# Reading a Nanobody Interface on an RNA Methyltransferase

A tryptophan sits in a loop of ribosomal RNA large subunit methyltransferase H from Alphaproteobacteria, near helices bearing both hydrophobic and charged side chains. This surface is our target, and the binder is a nanobody.

Target sequence: MQLGIIAVGQMRGAGEMPLVEEFHQRIEASGRQLGISGLSIIELREKRALTGGDKKRSENALIADALARRSGPLIVLDETGTSLTSRAFADKLQGWIERGDSDVTFVIGGADGLDDAIRARADLVLSFGPMTWPHMLARVLLCEQLWRAISILTRHPYHRD

Starting nanobody: DVQLVESGGGLVQAGGSLRLSCAASGFTSSDDFMYWGRQAPGKGREWVSGIYEPRGFIYYADSVKGRFTISRDNAKNTLYLQMNNLKPEDTALYYCARWSLANLSASYWGQGTQVTVSS

Structure prediction before any mutation:
Amino acid sequence: MQLGIIAVGQMRGAGEMPLVEEFHQRIEASGRQLGISGLSIIELREKRALTGGDKKRSENALIADALARRSGPLIVLDETGTSLTSRAFADKLQGWIERGDSDVTFVIGGADGLDDAIRARADLVLSFGPMTWPHMLARVLLCEQLWRAISILTRHPYHRD
Amino acid sequence: DVQLVESGGGLVQAGGSLRLSCAASGFTSSDDFMYWGRQAPGKGREWVSGIYEPRGFIYYADSVKGRFTISRDNAKNTLYLQMNNLKPEDTALYYCARWSLANLSASYWGQGTQVTVSS
Repeated sequence: MQLGIIAVGQMRGAGEMPLVEEFHQRIEASGRQLGISGLSIIELREKRALTGGDKKRSENALIADALARRSGPLIVLDETGTSLTSRAFADKLQGWIERGDSDVTFVIGGADGLDDAIRARADLVLSFGPMTWPHMLARVLLCEQLWRAISILTRHPYHRD
Repeated sequence: DVQLVESGGGLVQAGGSLRLSCAASGFTSSDDFMYWGRQAPGKGREWVSGIYEPRGFIYYADSVKGRFTISRDNAKNTLYLQMNNLKPEDTALYYCARWSLANLSASYWGQGTQVTVSS
């Protein structure tokens, strides 16, 4: 099973990058025990100087194009979504592994959000609480929670109940 | 009960400094993600800075990077935000928050402390 993160915006050696890299390495190293072959982080960037609705439409078209190359469960990060405990999130991941899904794909939208069509396509709309996170920090938190879910499933001491 | 109590807000002139404090009680784990957020009038909540001590990770919003410094005193269970070179656009209600990384559905924050920066 391949994990994918589709995210709008480039992580240009920001202070968050080393943390994302650490969790990425841990996910790949420990995920193999669970049949997780790797994690891909796909950064999308609109290069044109667009604003407002034009920017949102273009970013959502880039997301839709990237999703066309992936199958299996789609999870969208949105503050209006469902909040899960870290154990409940690990149970979701285990369910996808047990079904034999080839891809599991997470989407983090840009500042202008996601189209209703992409959100409606999701198998899970996931919330990290009632606050809208900066997109780079949302990426860090998603990577941490994916590592934590794997640590739960592999009984690694990183997670303590 | 988890409680977060902010203090140190006030009125300050542009270019001035303030130090915010967040006294935390009701938990002893350093395995949580703690942060400062702010809400300016007529705007949504904005991330300011966060700290995750077990990994030594510290985050700053681009708008405050180089001017604000987050720190934590584990002995006092207190989170700090040192704010230097304050600007009128820093005017907001500042609040301290805690995320339980063990339980994403559990999130706590205080009532906030007002920071007003006059030009």

Every structure and binding outcome here is computed rather than measured. Numbering runs sequentially along each chain, without an antibody scheme. Each variant mutates the incumbent, the best nanobody so far, in its binding loops, CDR1 to CDR3.

## Variant 1

Q: What follows from arginine 55 to histidine in CDR2, with alanine 102 to tryptophan in CDR3?

A: Predicted affinity decreases. Arg55 originally forms a salt bridge with target Glu22, and the Ala102 backbone hydrogen-bonds to target Ser86. The variant has no reliable pose, so its new contacts are unknown.

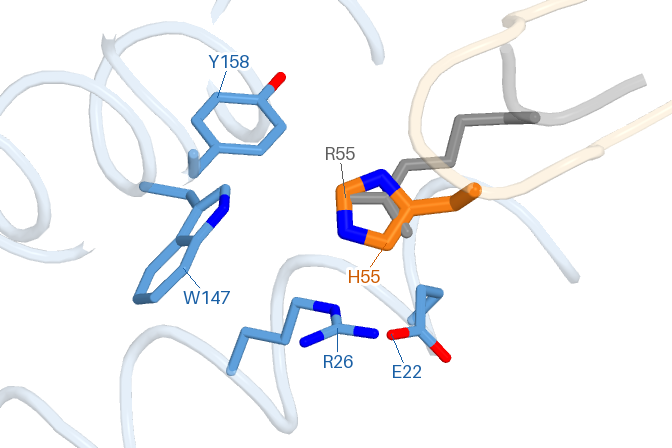
Arginine 55 to histidine, with the old side chain gray, the new one orange, and target residues, including Glu22 and Arg26, blue. Each close-up shows one of several predicted models, with close polar atoms joined by dashes; the text counts only contacts that most of the models share.

## Variant 2

Q: How does CDR3 take leucine 101 to tyrosine and asparagine 103 to leucine?

A: The pair is predicted to weaken binding. Leu101 rests against target Glu144, its backbone hydrogen-bonding to target Ser86, Gln145 and Arg148, while Asn103 meets target Thr85. The replacements may disturb this arrangement, but their placement is uncertain.

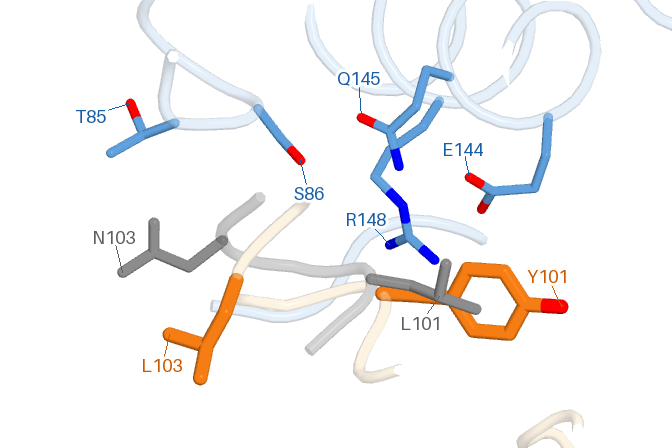
Leucine 101 to tyrosine and asparagine 103 to leucine, near target Thr85 and Glu144.

## Variant 3

Q: What about aspartate 31 to tryptophan and phenylalanine 33 to isoleucine, both in CDR1?

A: Modelled binding weakens. Asp31 pairs with target Arg148, and Phe33 lies against target Trp133 and Leu137. A charge and a flat ring disappear together, and no dependable pose shows which matters.

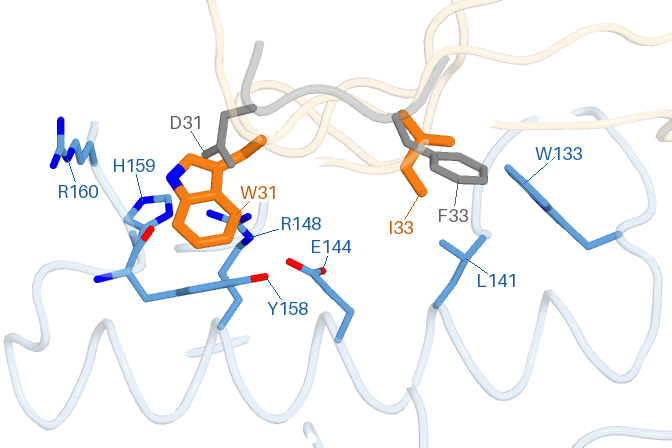
Aspartate 31 to tryptophan and phenylalanine 33 to isoleucine, overlaid on the earlier pose near target Trp133 and Arg148.

## Variant 4

Q: Suppose we combine aspartate 31 to phenylalanine with phenylalanine 57 to glycine?

A: Predicted affinity falls. Phe57, in CDR2, covers Leu19 on a target helix, and glycine has no side chain to do so. Position 31 also loses its charge. The resulting complex is too uncertain to interpret.

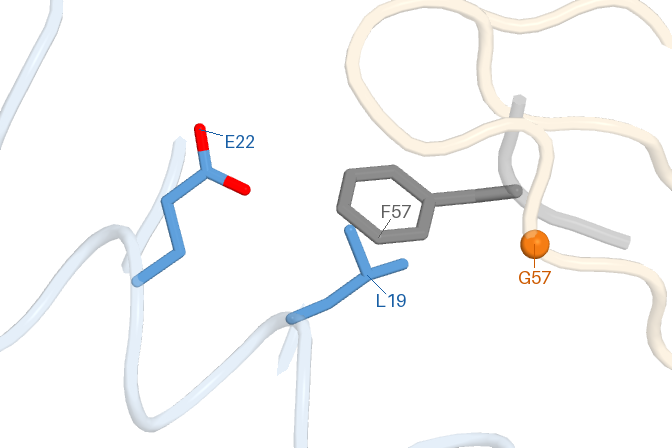
Phenylalanine 57 to glycine, beside target Leu19 and Glu22.

## Variant 5

Q: Where do leucine 101 to glutamine and asparagine 103 to glutamine lead?

A: They are predicted to weaken binding. A polar amide may replace leucine poorly against target Glu144, or the longer residue 103 may fit badly at target Thr85. Without a trustworthy pose, both remain inferences.

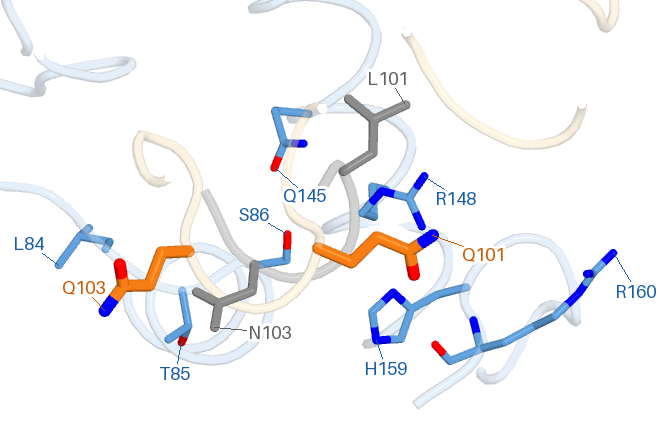
Leucine 101 to glutamine and asparagine 103 to glutamine, near target Thr85, Ser86 and Gln145.

## Variant 6

Q: What do you expect from aspartate 31 to tyrosine and arginine 55 to glutamine?

A: Computed affinity decreases. Neutral side chains cannot keep the salt bridges to target Arg148 and Glu22, though that need not be the cause. No clear binding geometry emerges.

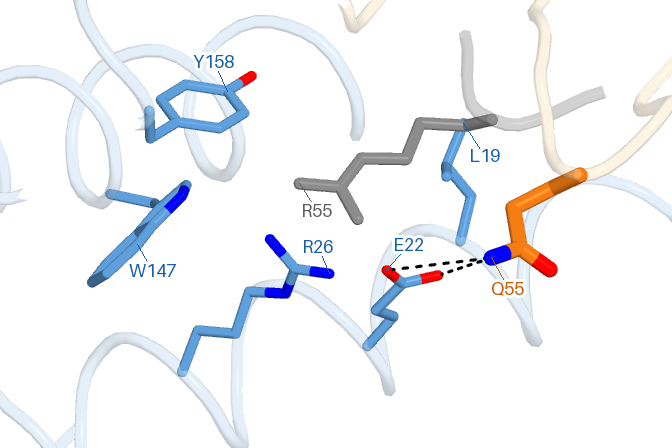
Arginine 55 to glutamine, near target Leu19, Glu22 and Arg26.

## Variant 7

Q: Do phenylalanine 33 to tyrosine and phenylalanine 57 to tyrosine make a difference?

A: Yes, predicted affinity drops. Both original rings touch target leucines, where an added hydroxyl could be costly to bury. The tyrosines cannot be placed with confidence.

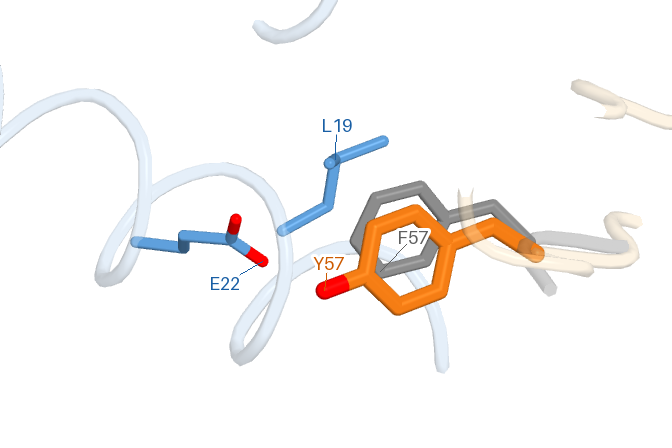
Phenylalanine 57 to tyrosine, overlaid on the earlier pose beside target Leu19 and Glu22.

## Variant 8

Q: How do tyrosine 35 to tryptophan in CDR1 and tryptophan 99 to arginine in CDR3 fare?

A: Binding is predicted to weaken. Tyr35 contacts target Met131 and Trp133, and Trp99 contacts target Phe128 and Trp133. This hydrophobic loop may resist extra bulk or a charge, although the new pose is unresolved.

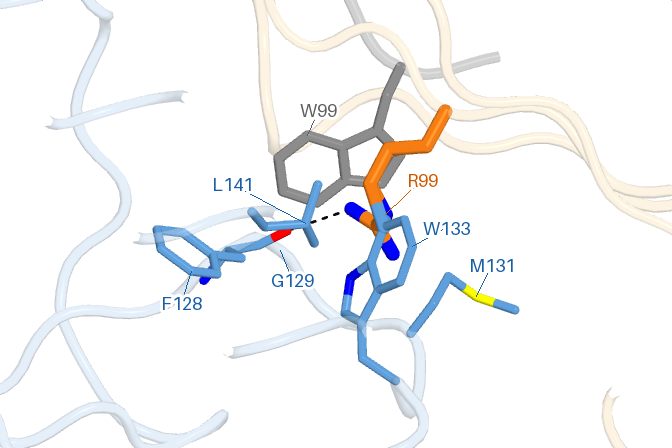
Tryptophan 99 to arginine, among target Phe128, Met131 and Trp133.

## Variant 9

Q: What if phenylalanine 33 to tyrosine comes with alanine 102 to glycine?

A: Predicted affinity decreases. The hydroxyl may suit target Trp133 and Leu137 poorly, and glycine may loosen the backbone that bonds to target Ser86. No settled structure tests either idea.

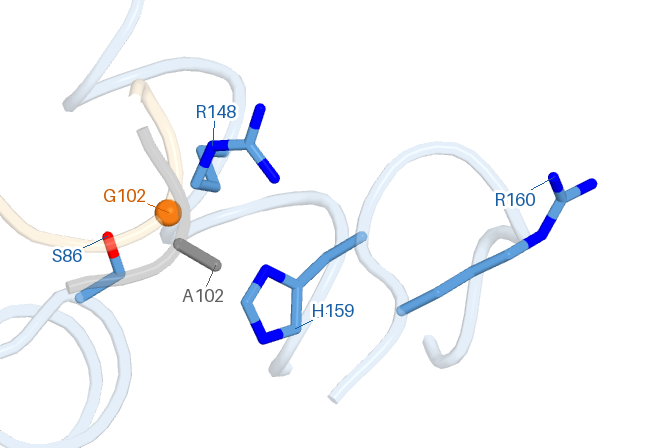
Alanine 102 to glycine, near target Ser86 and His159.

## Variant 10

Q: And phenylalanine 57 to leucine, with serine 105 to arginine in CDR3?

A: These mutations are predicted to weaken binding. Leucine offers target Leu19 less surface, while arginine adds bulk where Ser105 only grazes target Ser83, Leu84 and Thr85. Where either new side chain lands is unclear.

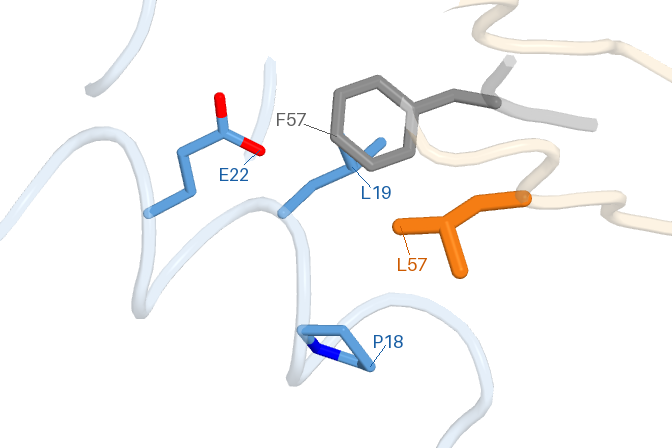
Phenylalanine 57 to leucine, beside target Pro18, Leu19 and Glu22.

## Variant 11

Q: What comes of arginine 55 to glycine and alanine 102 to aspartate?

A: Predicted affinity is about unchanged, so the starting design remains the incumbent. Gly55 gives up the salt bridge to target Glu22, while Asp102 keeps a backbone bond to target Ser86.

The pose shifts: Tyr52 gains target Phe23 and Trp99 gains target Gln145, but Trp47 loses target Met131 and Trp133, and Tyr59 loses target Leu137. Gains and losses may cancel.

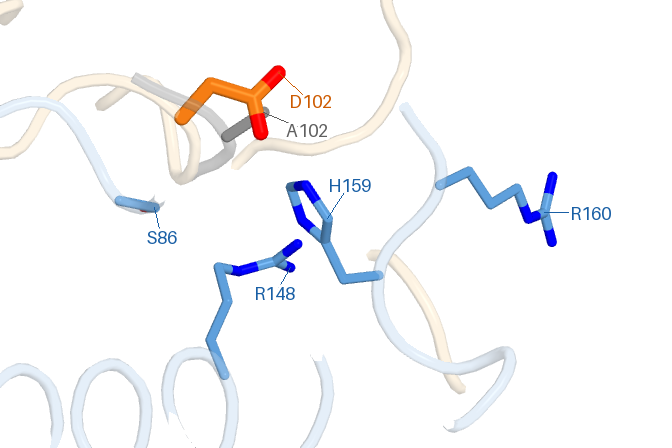
Alanine 102 to aspartate, near target Ser86 and Arg148.

## Variant 12

Q: How does CDR3 respond to asparagine 103 to alanine and leucine 104 to methionine?

A: Predicted affinity increases greatly, making this the incumbent. Leu104 touches target Phe128 and Gln145; Met104 keeps both and adds target Leu84, Thr85 and Phe89. Ala103 only brushes the target's Thr85, where asparagine sat closely.

Methionine's longer, unbranched chain plausibly reaches further into this largely hydrophobic patch, and alanine may give it room. The credit belongs to the pair.

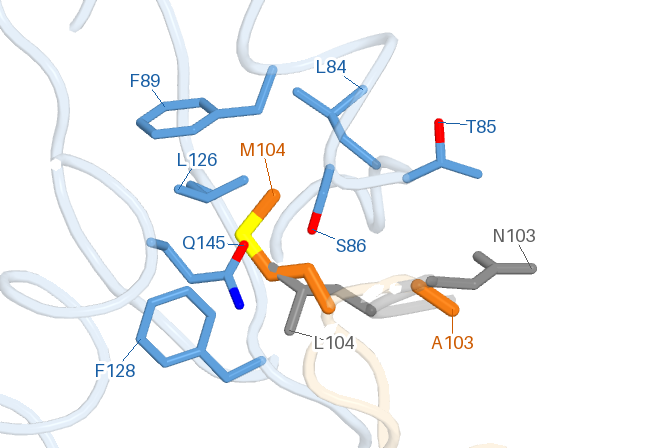
Leucine 104 to methionine and asparagine 103 to alanine, near target Thr85, Phe89 and Phe128.

## Variant 13

Q: What happens with tyrosine 52 to leucine in CDR2 and alanine 102 to valine?

A: The pair is predicted to strengthen binding and is carried forward. Val102 retains the backbone bonds to target Ser86 and adds packing against target His159. Position 52 trades a glancing contact with target Tyr158 for equally faint ones with target Leu19, Val140 and Leu141.

Meanwhile, Phe57 loses target Leu137, Trp109 loses target Pro130, and Leu101 loses its backbone bond to target Arg148. The contacts alone do not clearly explain the gain.

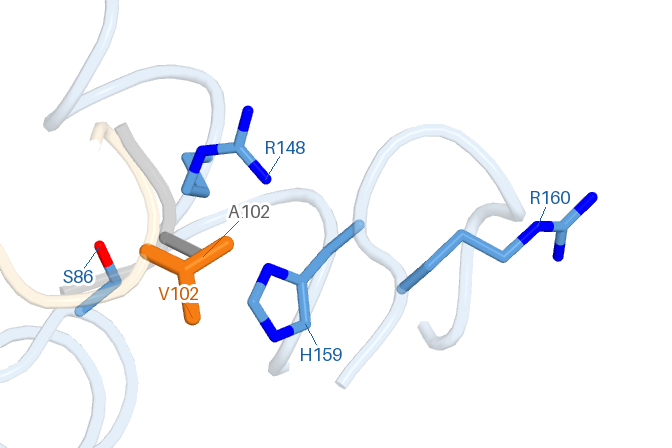
Alanine 102 to valine, near target Ser86 and His159.

## Variant 14

Q: Where do leucine 101 to phenylalanine and valine 102 to alanine take us?

A: Predicted affinity increases, and this variant becomes the incumbent. Phe101 keeps target Glu144 and reaches target Leu141; its backbone still bonds to target Gln145 but exchanges target Ser86 for Arg148. The restored Ala102 holds target Ser86 and releases His159.

Elsewhere, Arg55, Phe57 and Met104 gain target Phe23, Leu137 and Ser86, respectively, and Arg55 no longer sits close to the like-charged target Arg26. Broader packing may outweigh two losses: Asp31's salt bridge and Trp99's hydrogen bond to the backbone of target Phe128.

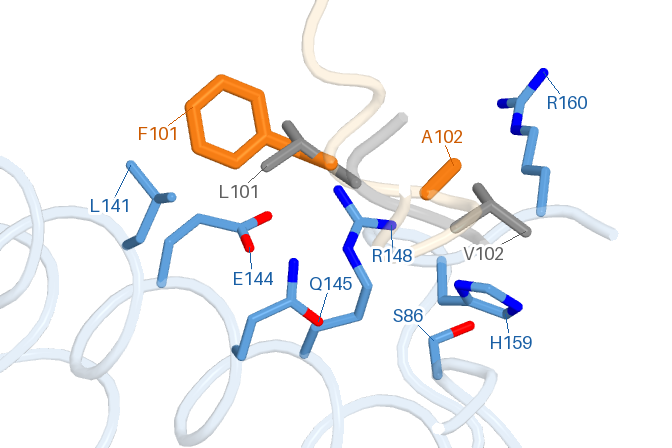
Leucine 101 to phenylalanine and valine 102 to alanine, near target Ser86, Leu141 and Glu144.

## Variant 15

Q: What is the effect of phenylalanine 57 to arginine and methionine 104 to glutamine?

A: Binding is predicted to weaken sharply, and the incumbent stays. Phe57 lies across target Gly15, Glu16, Leu19 and Leu137, while Met104's neighbours include target Phe89, Leu126 and Phe128. Polar replacements probably suit these greasy surfaces poorly, but no credible pose confirms it.

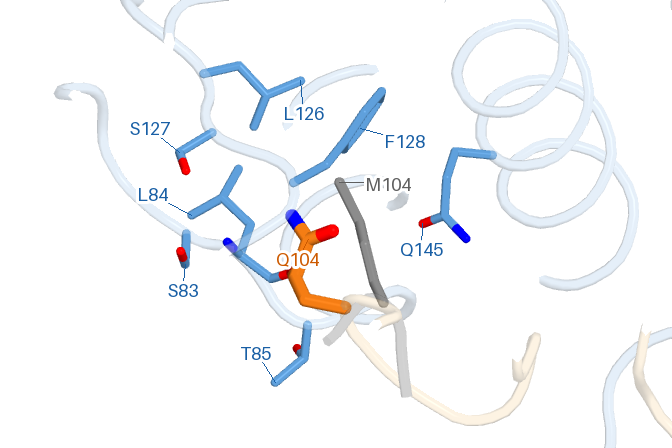
Methionine 104 to glutamine, near target Leu126, Phe128 and Gln145.

## Variant 16

Q: How about phenylalanine 101 to glutamate with alanine 102 to methionine?

A: Predicted affinity decreases steeply, so neither mutation is kept. Glu101 gains a salt bridge with target Arg148, but loses target Leu141 and approaches the negative target Glu144. Met102 keeps a backbone bond to target Ser86.

Trp47 loses its hydrogen bond to target Thr132, although Tyr59 gains target Glu16 and Met104 gains target Leu84. Repulsion and lost ring packing may cost more than the new contacts repay.

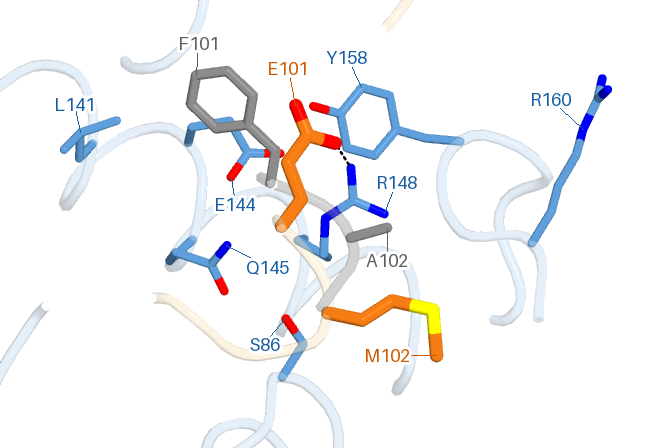
Phenylalanine 101 to glutamate and alanine 102 to methionine, near target Ser86, Glu144 and Arg148.

## What this target wants

The best design is variant 14, with a confidently modelled interface and far stronger predicted binding than the start. It carries tyrosine 52 to leucine, leucine 101 to phenylalanine, asparagine 103 to alanine and leucine 104 to methionine.

Final nanobody: DVQLVESGGGLVQAGGSLRLSCAASGFTSSDDFMYWGRQAPGKGREWVSGILEPRGFIYYADSVKGRFTISRDNAKNTLYLQMNNLKPEDTALYYCARWSFAAMSASYWGQGTQVTVSS

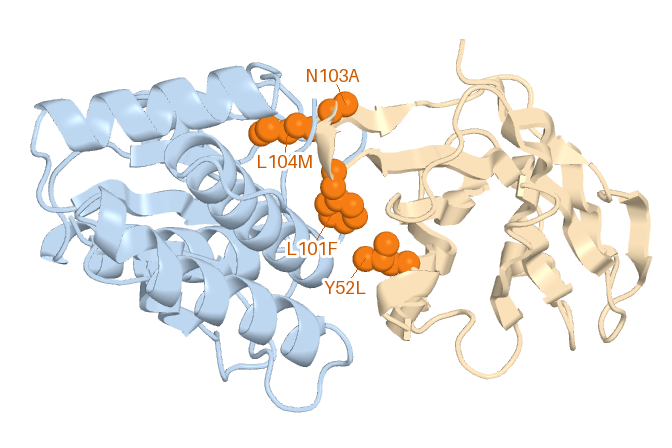
The final complex, with the target pale blue, the binder pale orange, and side chains that differ from the start as orange spheres.

The predictions favor aromatic side chains around target Trp133, supplied by Phe33, Tyr35, Trp99 and framework Trp47. They also favor Phe57 against target Leu19 and Leu137. In CDR3, they prefer a hydrophobic ring at 101, a backbone at 102 that bonds to target Ser86, and a small residue at 103 beside a flexible, hydrophobic Met104.

Salt bridges appear more negotiable: Arg55's disappears in a variant of similar predicted affinity, and Asp31's is absent from the best design. The predictions discourage added polarity at 33, 57, 99, 101 and 104, and every variant with an aromatic residue at 31 fares worse. Because the mutations come in pairs, each single-position preference remains an inference.